Student: The target is a putative pre-16S rRNA nuclease from Balneolaceae: MTAAYGRYLGIDVGSKRVGIARSDLFKSFASPVGTFSPEESFQEVRRQVESEGPIEGIVVGWPLTPQGDPTHSTELVKEYIKELGRKFPDIKIHREDERYSSRKARKILVESGVPKKKREEKGRVDQAAAAYLLQEFLDSNPNI

The starting antibody Fv is: VH: EVTLKESGPALVKPTQTLTLTCTFSGFSLSTPHVGVGWIRQPPGKALEWLANIDWQDQKYYNPSLKNRLTISKDTSKNQVVLTMTNMDPVDTATYYCARTSNNGVMVWGQGTMVTVSS VL: DIQMTQSPSSLSASVGDRVTITCLASEDINGFLAWYQQKPGKAPKLLIYAADFLESGVPSRFSGSGSGTDYTLTISSLQPEDFATYYCQQHYSKVPTFGGGTKVEIK

This is the structural model for those sequences.
């Protein structure tokens, strides 16, 4: 038996709000967890690592322009990732290209059965964006 | 402070079995996501990963050597043991144990030189 | 397993030079790459993991970059203590593999 199992987290970083998603233990499906302030998001990641583990890795959205250039948000995400690495040095961190994520995040909310009114809340979009980027990573890495 | 120390024979004859013990301090193999691994380096040559054992007792071996390697742990003694069978002069190398994580080799031991010669 | 190809195998440089070392993976490793420094007679030391995350205590003149299969270690201004052999390692799979090493020598 060589199959490793463990969850991945997905994180959509913003200056005021951080969306978090989580996979199942077998890395098949991503689901939203919640939306947090940046400071609260580190507390939630620790809770996931300590209580909902094993957490094998974290996928962080990497914001770029449609042309692939860094933005102001890219620097914000760099600082967030540095802090994640300092706090959780044993956990993998992957940067996932996140062009056009908001449109697909709304599709995930629809497919999950979340009521329309709640789907339009900004926090719901942020954590759905986290679930989308995590799902794309898992689909592209079936043997991780 | 995390430290690891390799112990075992400095000289082994061809065909014999090598047993190396890693004794470590400053961390526990009960800690989630922590592992201990073995890496070797022949004189003047590149690093070669050998094996790893993690906190859940999952064991991973270099596929080219898996028939020859066994790794085990004793968490209560802070020890990890590597056994390598059928030693050959080409296996002459410095053997390192190391604290590992999902992000690679975090801390290396000082290494122990093992010479395989008749 | 995933093959790691480092280039160059050796280079000569002067103090103050900008040095770059390249590591190519045989398949996409999604940024899961570490760099190590090894001085003669010593154990290797972790410099960078996750492609560009600098380990605590490592000077800021060291940086990593890359994605997919192509990765680079850069030393922006080479110092006397930086003459060493550098290794990359993928930590994408459960069977990590090292590159062949790059020896950086004083000119």
């Amino acid at each position: 038996m060589t199959a490793a199992y463990g969850r991945y987290l997905g994180i959509d970083v913003g200056s005021k709000r951080v969306g978090i998603a989580r996979s199942d233990l077998f890395k098949s499906f991503a689901s939203p967890v919640g939306t947090f302030s940046p400071e609260e998001s580190f507390q939630e990641v620790r809770r996931q690592v300590e209580s909902e583990g094993p957490i094998e890795g974290i996928v962080v959205g990497w914001p770029l322009t449609p042309q692939g250039d860094p933005t102001h948000s890219t620097e914000l995400v760099k600082e967030y990732i540095k802090e994640l690495g300092r706090k959780f040095p044993d956990i993998k961190i992957h940067r996932e290209d996140e062009r056009y994520s908001s449109r697909k995040a709304r599709k995930i909310l629809v497919e999950s059965g979340v009521p329309k009114k709640k789907r339009e809340e900004k926090g719901r979009v942020d954590q759905a964006a986290a679930a989308y980027l995590l799902q794309e990573f898992l689909d592209s890495n079936p043997n991780i | 402070e995390v430290t690891l120390k390799e112990s075992g024979p400095a000289l082994v004859k061809p065909t014999q079995t090598l047993t190396l013990t890693c004794t470590f301090s400053g961390f526990s193999l009960s800690t989630p996501h922590v592992g201990v691994g073995w890496i070797r380096q022949p004189p003047g040559k590149a690093l070669e990963w050998l094996a790893n054992i993690d906190w859940q007792d999952q064991k991973y071996y270099n596929p080219s050597l898996k028939n020859r390697l066994t790794i085990s742990k004793d968490t209560s003694k802070n020890q990890v043991v590597l056994t390598m069978t059928n030693m050959d002069p080409v296996d002459t190398a410095t053997y390192y144990c190391a604290r590992t994580s999902n992000n690679g080799v975090m801390v290396w031991g000082q290494g122990t030189m093992v010479t395989v010669s008749s | 397993d995933i093959q790691m190809t480092q280039s160059p195998s050796s280079l000569s440089a002067s103090v103050g030079d900008r040095v770059t070392i390249t590591c190519l993976a045989s398949e996409d490793i999604n940024g899961f790459l570490a760099w190590y420094q090894q001085k003669p007679g010593k154990a290797p030391k972790l410099l960078i993991y996750a492609a560009d995350f600098l380990e605590s205590g490592v000077p800021s003149r060291f940086s990593g970059s890359g994605s997919g299969t192509d990765y680079t270690l850069t030393i922006s201004s080479l110092q006397p203590e930086d003459f060493a052999t550098y290794y990359c390692q993928q930590h994408y799979s459960k069977v990590p593999t090292f590159g062949g090493g790059t020896k950086v020598e004083i000119k």

Where do they meet?

Tutor: Mainly at two stretches of the target: the loop from Pro54 to Glu56, and the loop and strand from Pro89 to Arg95. Numbering is sequential along each chain, and antibody residues are marked heavy or light. Every structure and effect here comes from a computer prediction, not a measurement. Each mutant is compared with the parent, the best design so far.

Student: Light His91 makes a backbone hydrogen bond with target Lys92. What does H91W do?

Tutor: It brings a large predicted loss. The complex cannot be placed reliably, so contacts offer no explanation.

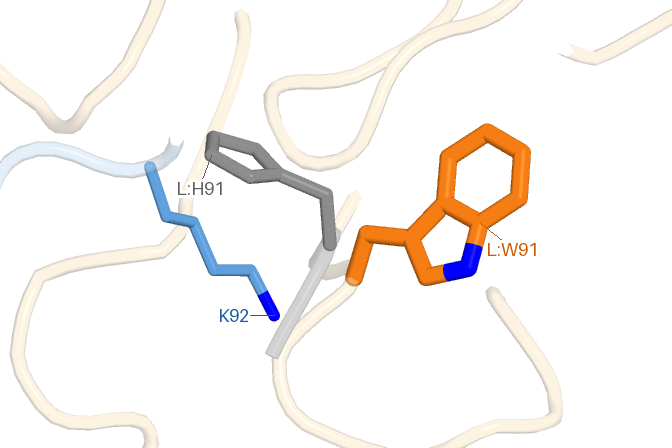
Light H91W near target Lys92, with the old side chain gray, the new one orange and the target blue. The close-ups each come from a single predicted structure, whose polar contacts are dashed; a bond that most other predictions lack is treated as absent in the text.

Student: And light H91Y, at that same contact?

Tutor: It also comes out far behind in the prediction, again without a dependable structure. Both replacements are larger than histidine, so space may be limited.

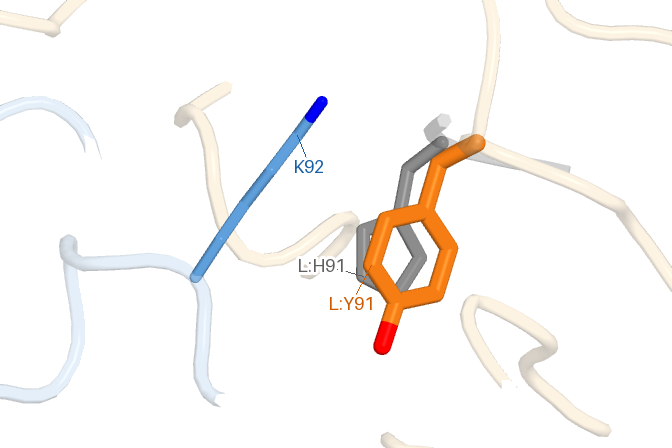
Light H91Y near target Lys92.

Student: Light Tyr49, in the framework, just grazes target Gly85. What about Y49P?

Tutor: This mutant is predicted to bind much more weakly, and its placement is uncertain. Proline restricts the backbone and may distort the framework beside CDR-L2.

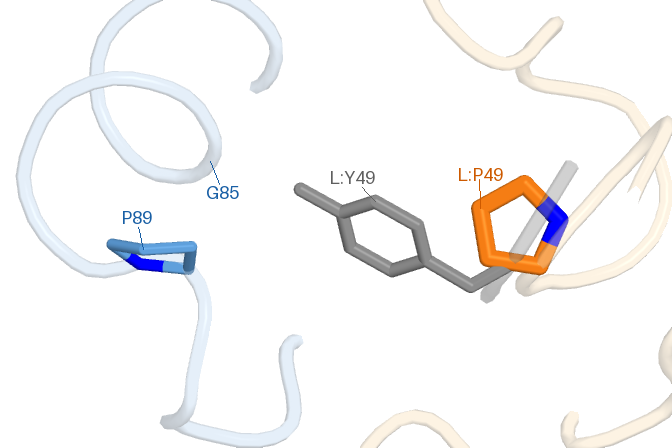
Light Y49P with target Gly85 and Pro89.

Student: Heavy His33, in CDR-H1, rests against target Pro54 and Ile55 and hydrogen-bonds to the Ile55 backbone. How does H33N fare?

Tutor: It gives a large predicted gain and becomes the parent. Asparagine keeps the hydrogen bond and now lies against target Asp90. Heavy Gln56 and Gln58 gain bonds to the backbones of target Tyr5 and Thr2, respectively, though light Phe32 loses contact with target Phe137. The smaller side chain may let the heavy chain settle closer.

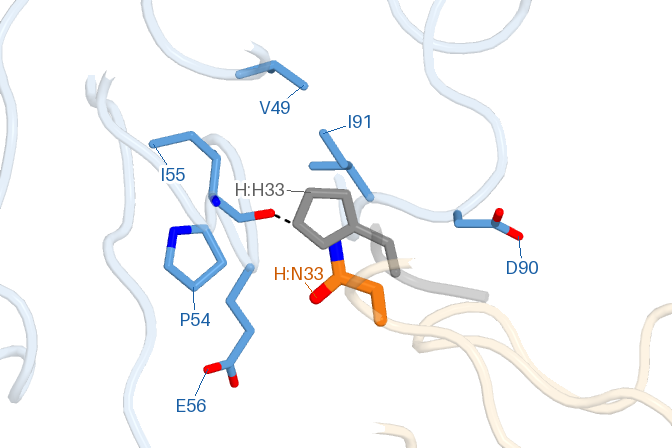
Heavy H33N with target Pro54, Ile55 and Asp90.

Student: Heavy Asn102, in CDR-H3, bonds to the backbone of target Glu56 and touches target Lys92. What happens with N102S?

Tutor: The prediction is about level, so the parent stays. Serine still touches target Lys92 and bonds instead to the backbones of target Asp90 and Lys92, apparently an even trade.

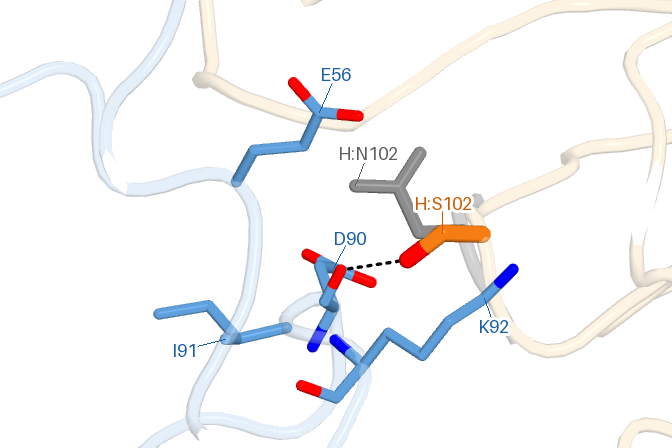
Heavy N102S with target Glu56, Asp90 and Lys92.

Student: Heavy Asn103 hydrogen-bonds to the backbones of target Pro89 and Ile91. What about N103W?

Tutor: The predicted loss is large, and no trustworthy arrangement emerges. Tryptophan probably cannot reproduce the small amide's bonds in that space.

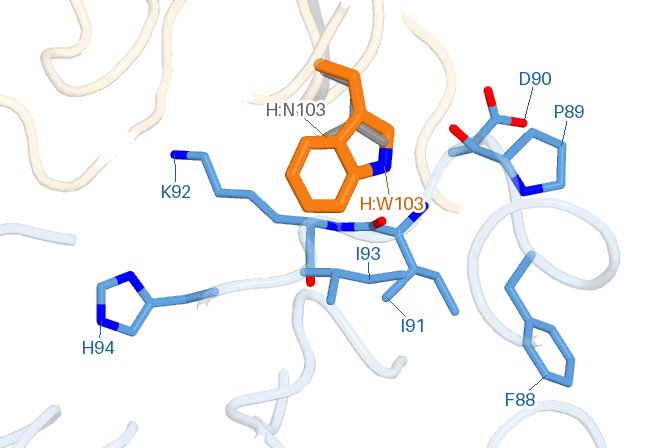
Heavy N103W laid onto the parent's pose, with target Pro89 and Ile91.

Student: Heavy Gln58, in CDR-H2, bonds to the backbone of target Thr2 and contacts target Ala4. And Q58I?

Tutor: Predicted binding hardly changes, and the replacement is not kept. Isoleucine only brushes target Thr2, Ala3 and Ala4, suggesting that the lost bond contributes little.

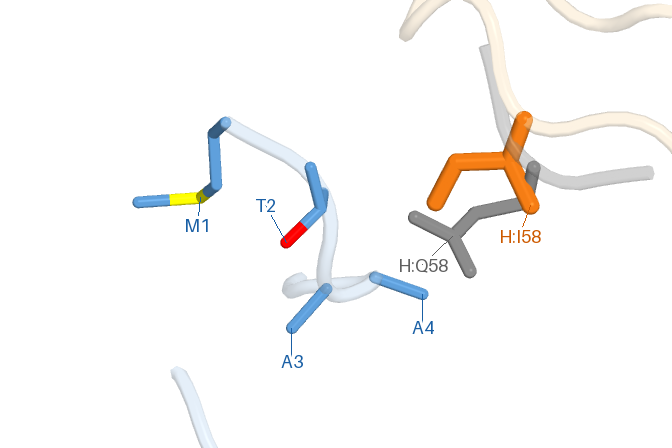
Heavy Q58I with target Thr2, Ala3 and Ala4.

Student: Back at heavy Asn103 and its bonds to target Pro89 and Ile91, what does N103D do?

Tutor: It falls far behind in the prediction, with no reliable structure. Aspartate matches asparagine in size, but its charged side chain cannot donate hydrogen bonds to backbone carbonyls. Together with tryptophan, it suggests a need for a compact donor.

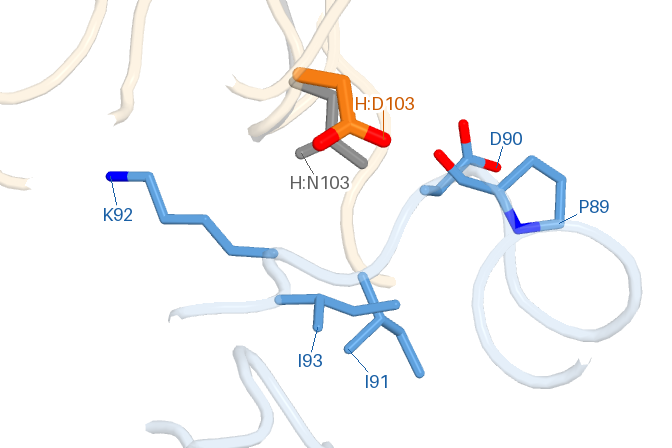
Heavy N103D laid onto the parent's pose, with target Pro89, Asp90 and Ile91.

Student: Heavy Ser101 sits against target Asp90. How about S101N?

Tutor: It roughly ties in the prediction, so serine stays. Asparagine adds hydrogen bonds to target Asp90 and the backbone of target Pro89, but these may only repay the cost of shedding water.

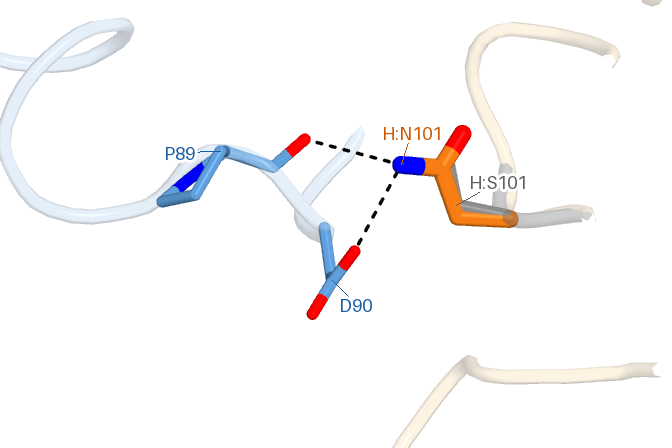
Heavy S101N with target Pro89 and Asp90.

Student: Light Tyr92, in CDR-L3, has a backbone bond with target Lys92, and both touches and hydrogen-bonds to target Asn141. What about Y92F?

Tutor: There is no clear predicted change, and the parent stands. Phenylalanine retains only the backbone bond, so the hydroxyl seems dispensable.

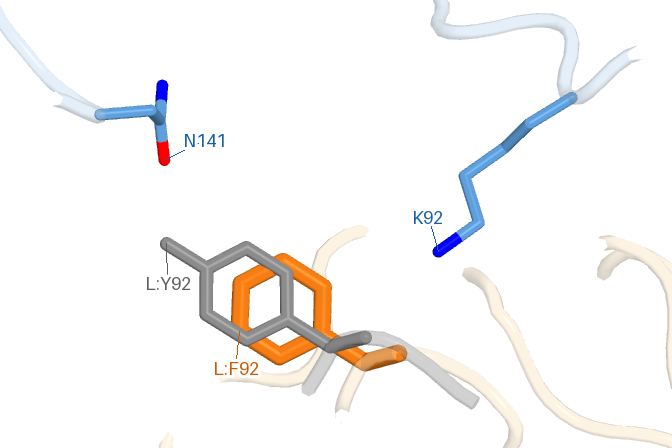
Light Y92F with target Lys92 and Asn141.

Student: Light Phe53, in CDR-L2, contacts target Ile81, Gly85 and Ile93. What does F53L do?

Tutor: This mutant is predicted to bind more tightly and becomes the parent. Leucine keeps just the contact with Ile81 on the target's helix, while light Tyr49 gains a bond to the backbone of target Gly85. A smaller hydrophobic group may fit the helix more comfortably.

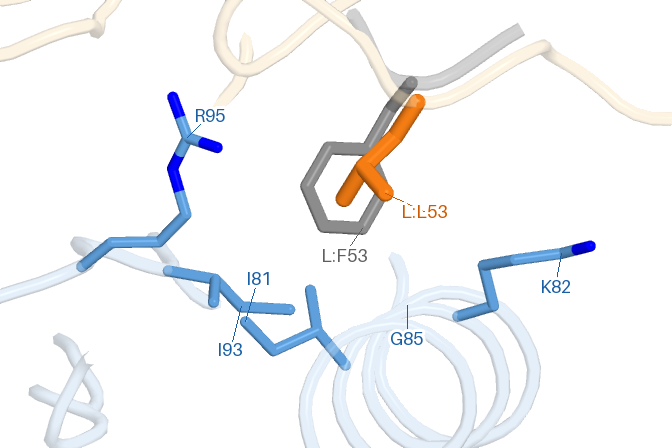
Light F53L with target Ile81, Gly85 and Ile93.

Student: In this parent, light Tyr92 still bonds with target Lys92 and Asn141. And Y92L?

Tutor: That is a predicted loss. Leucine keeps only the backbone bond, just as phenylalanine does, so the contacts don't explain the difference. The aromatic ring may help support the loop.

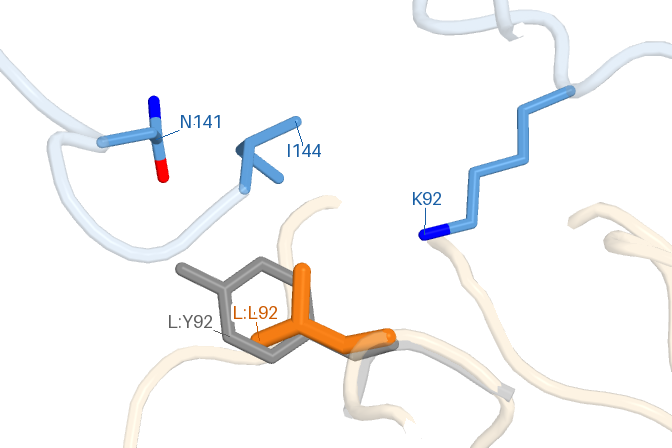
Light Y92L with target Lys92, Asn141 and Ile144.

Student: Heavy Asn33 bonds to the backbone of target Ile55 and touches target Asp90. How does N33Q fare?

Tutor: It comes out behind in the prediction. Glutamine keeps those contacts and also presses against target Ile55 and Glu56, while light Tyr92 loses its bond to target Asn141. Like histidine, it may be too large for the best seating.

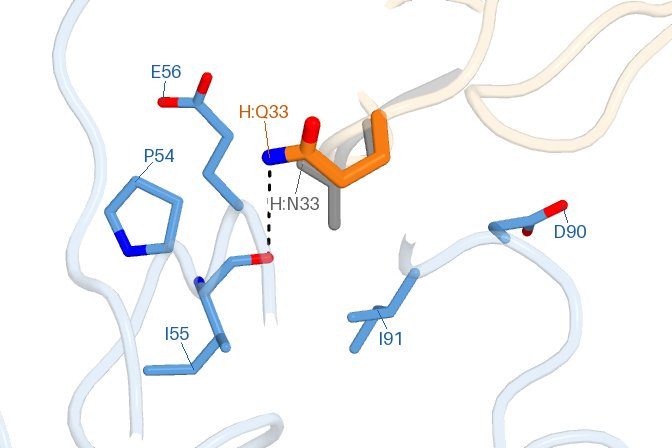
Heavy N33Q with target Ile55, Glu56 and Asp90.

Student: Light Tyr49 now hydrogen-bonds to the backbone of target Gly85. What about Y49F?

Tutor: A predicted gain makes this the new parent. Phenylalanine gives up the bond and nestles against target Gly85 and Pro89. Heavy Pro32 now meets target Pro54, and heavy Met106 meets target Pro89, although heavy Asn102 and light Tyr92 lose their bonds to target Glu56 and Asn141, respectively. Closer nonpolar packing plausibly outweighs those bonds.

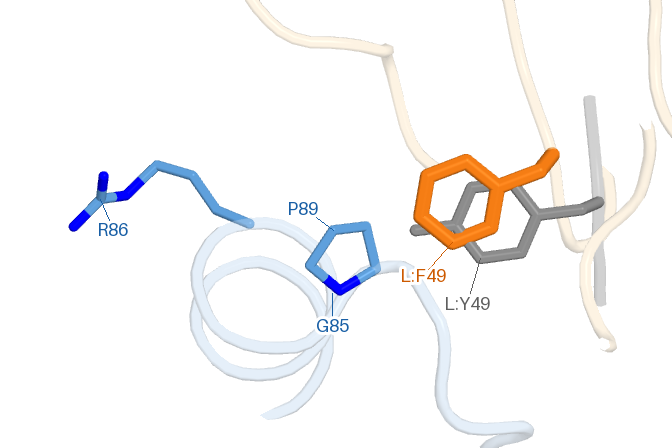
Light Y49F with target Gly85, Arg86 and Pro89.

Student: That leaves heavy Asn102 touching target Lys92. What does N102W do?

Tutor: It is predicted to bind far more weakly and is not kept. Tryptophan contacts target Glu56 and Lys92, but heavy Pro32 and Met106 lose their new contacts, and light Phe49 leaves target Gly85. Since serine is tolerated in an earlier parent, bulk probably wedges the surfaces apart.

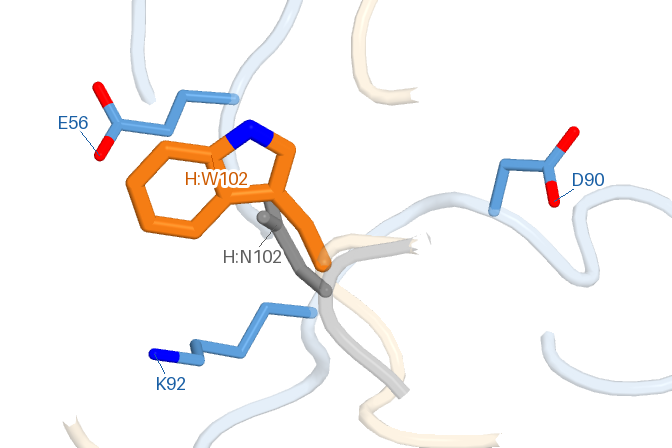
Heavy N102W with target Glu56, Asp90 and Lys92.

Student: Which design leads overall?

Tutor: The one carrying heavy H33N, light F53L and light Y49F. It comes out far ahead of the start in the prediction, with a confidently modelled interface: VH: EVTLKESGPALVKPTQTLTLTCTFSGFSLSTPNVGVGWIRQPPGKALEWLANIDWQDQKYYNPSLKNRLTISKDTSKNQVVLTMTNMDPVDTATYYCARTSNNGVMVWGQGTMVTVSS VL: DIQMTQSPSSLSASVGDRVTITCLASEDINGFLAWYQQKPGKAPKLLIFAADLLESGVPSRFSGSGSGTDYTLTISSLQPEDFATYYCQQHYSKVPTFGGGTKVEIK

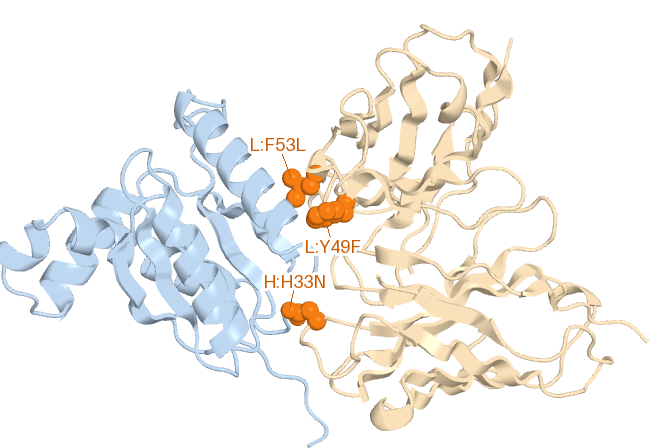
The final complex, with the target pale blue, the antibody pale orange and the side chains that differ from the start as orange spheres.

Student: So what does this target want from a binder?

Tutor: The predictions favor compact hydrogen-bond donors facing its loop backbones: heavy Asn33 at target Ile55, and heavy Asn103 at target Pro89 and Ile91. They favor nonpolar side chains around its helix, with light Leu53 against target Ile81 and Lys82, and light Phe49 against target Gly85 and Pro89. Beside target Lys92, they prefer histidine at light 91, an aromatic ring at light 92 and a small polar residue at heavy 102. Modelled salt bridges join heavy Arg99 to target Asp90 and light Asp52 to target Arg95, though no mutant tests them.

Heavy 58 and 101 tolerate the replacements tried, so a hydrogen bond gained or lost is a poor guide by itself. The predictions disfavor extra bulk at heavy 33, 102 and 103 or light 91, a negative charge at heavy 103, and proline at light 49.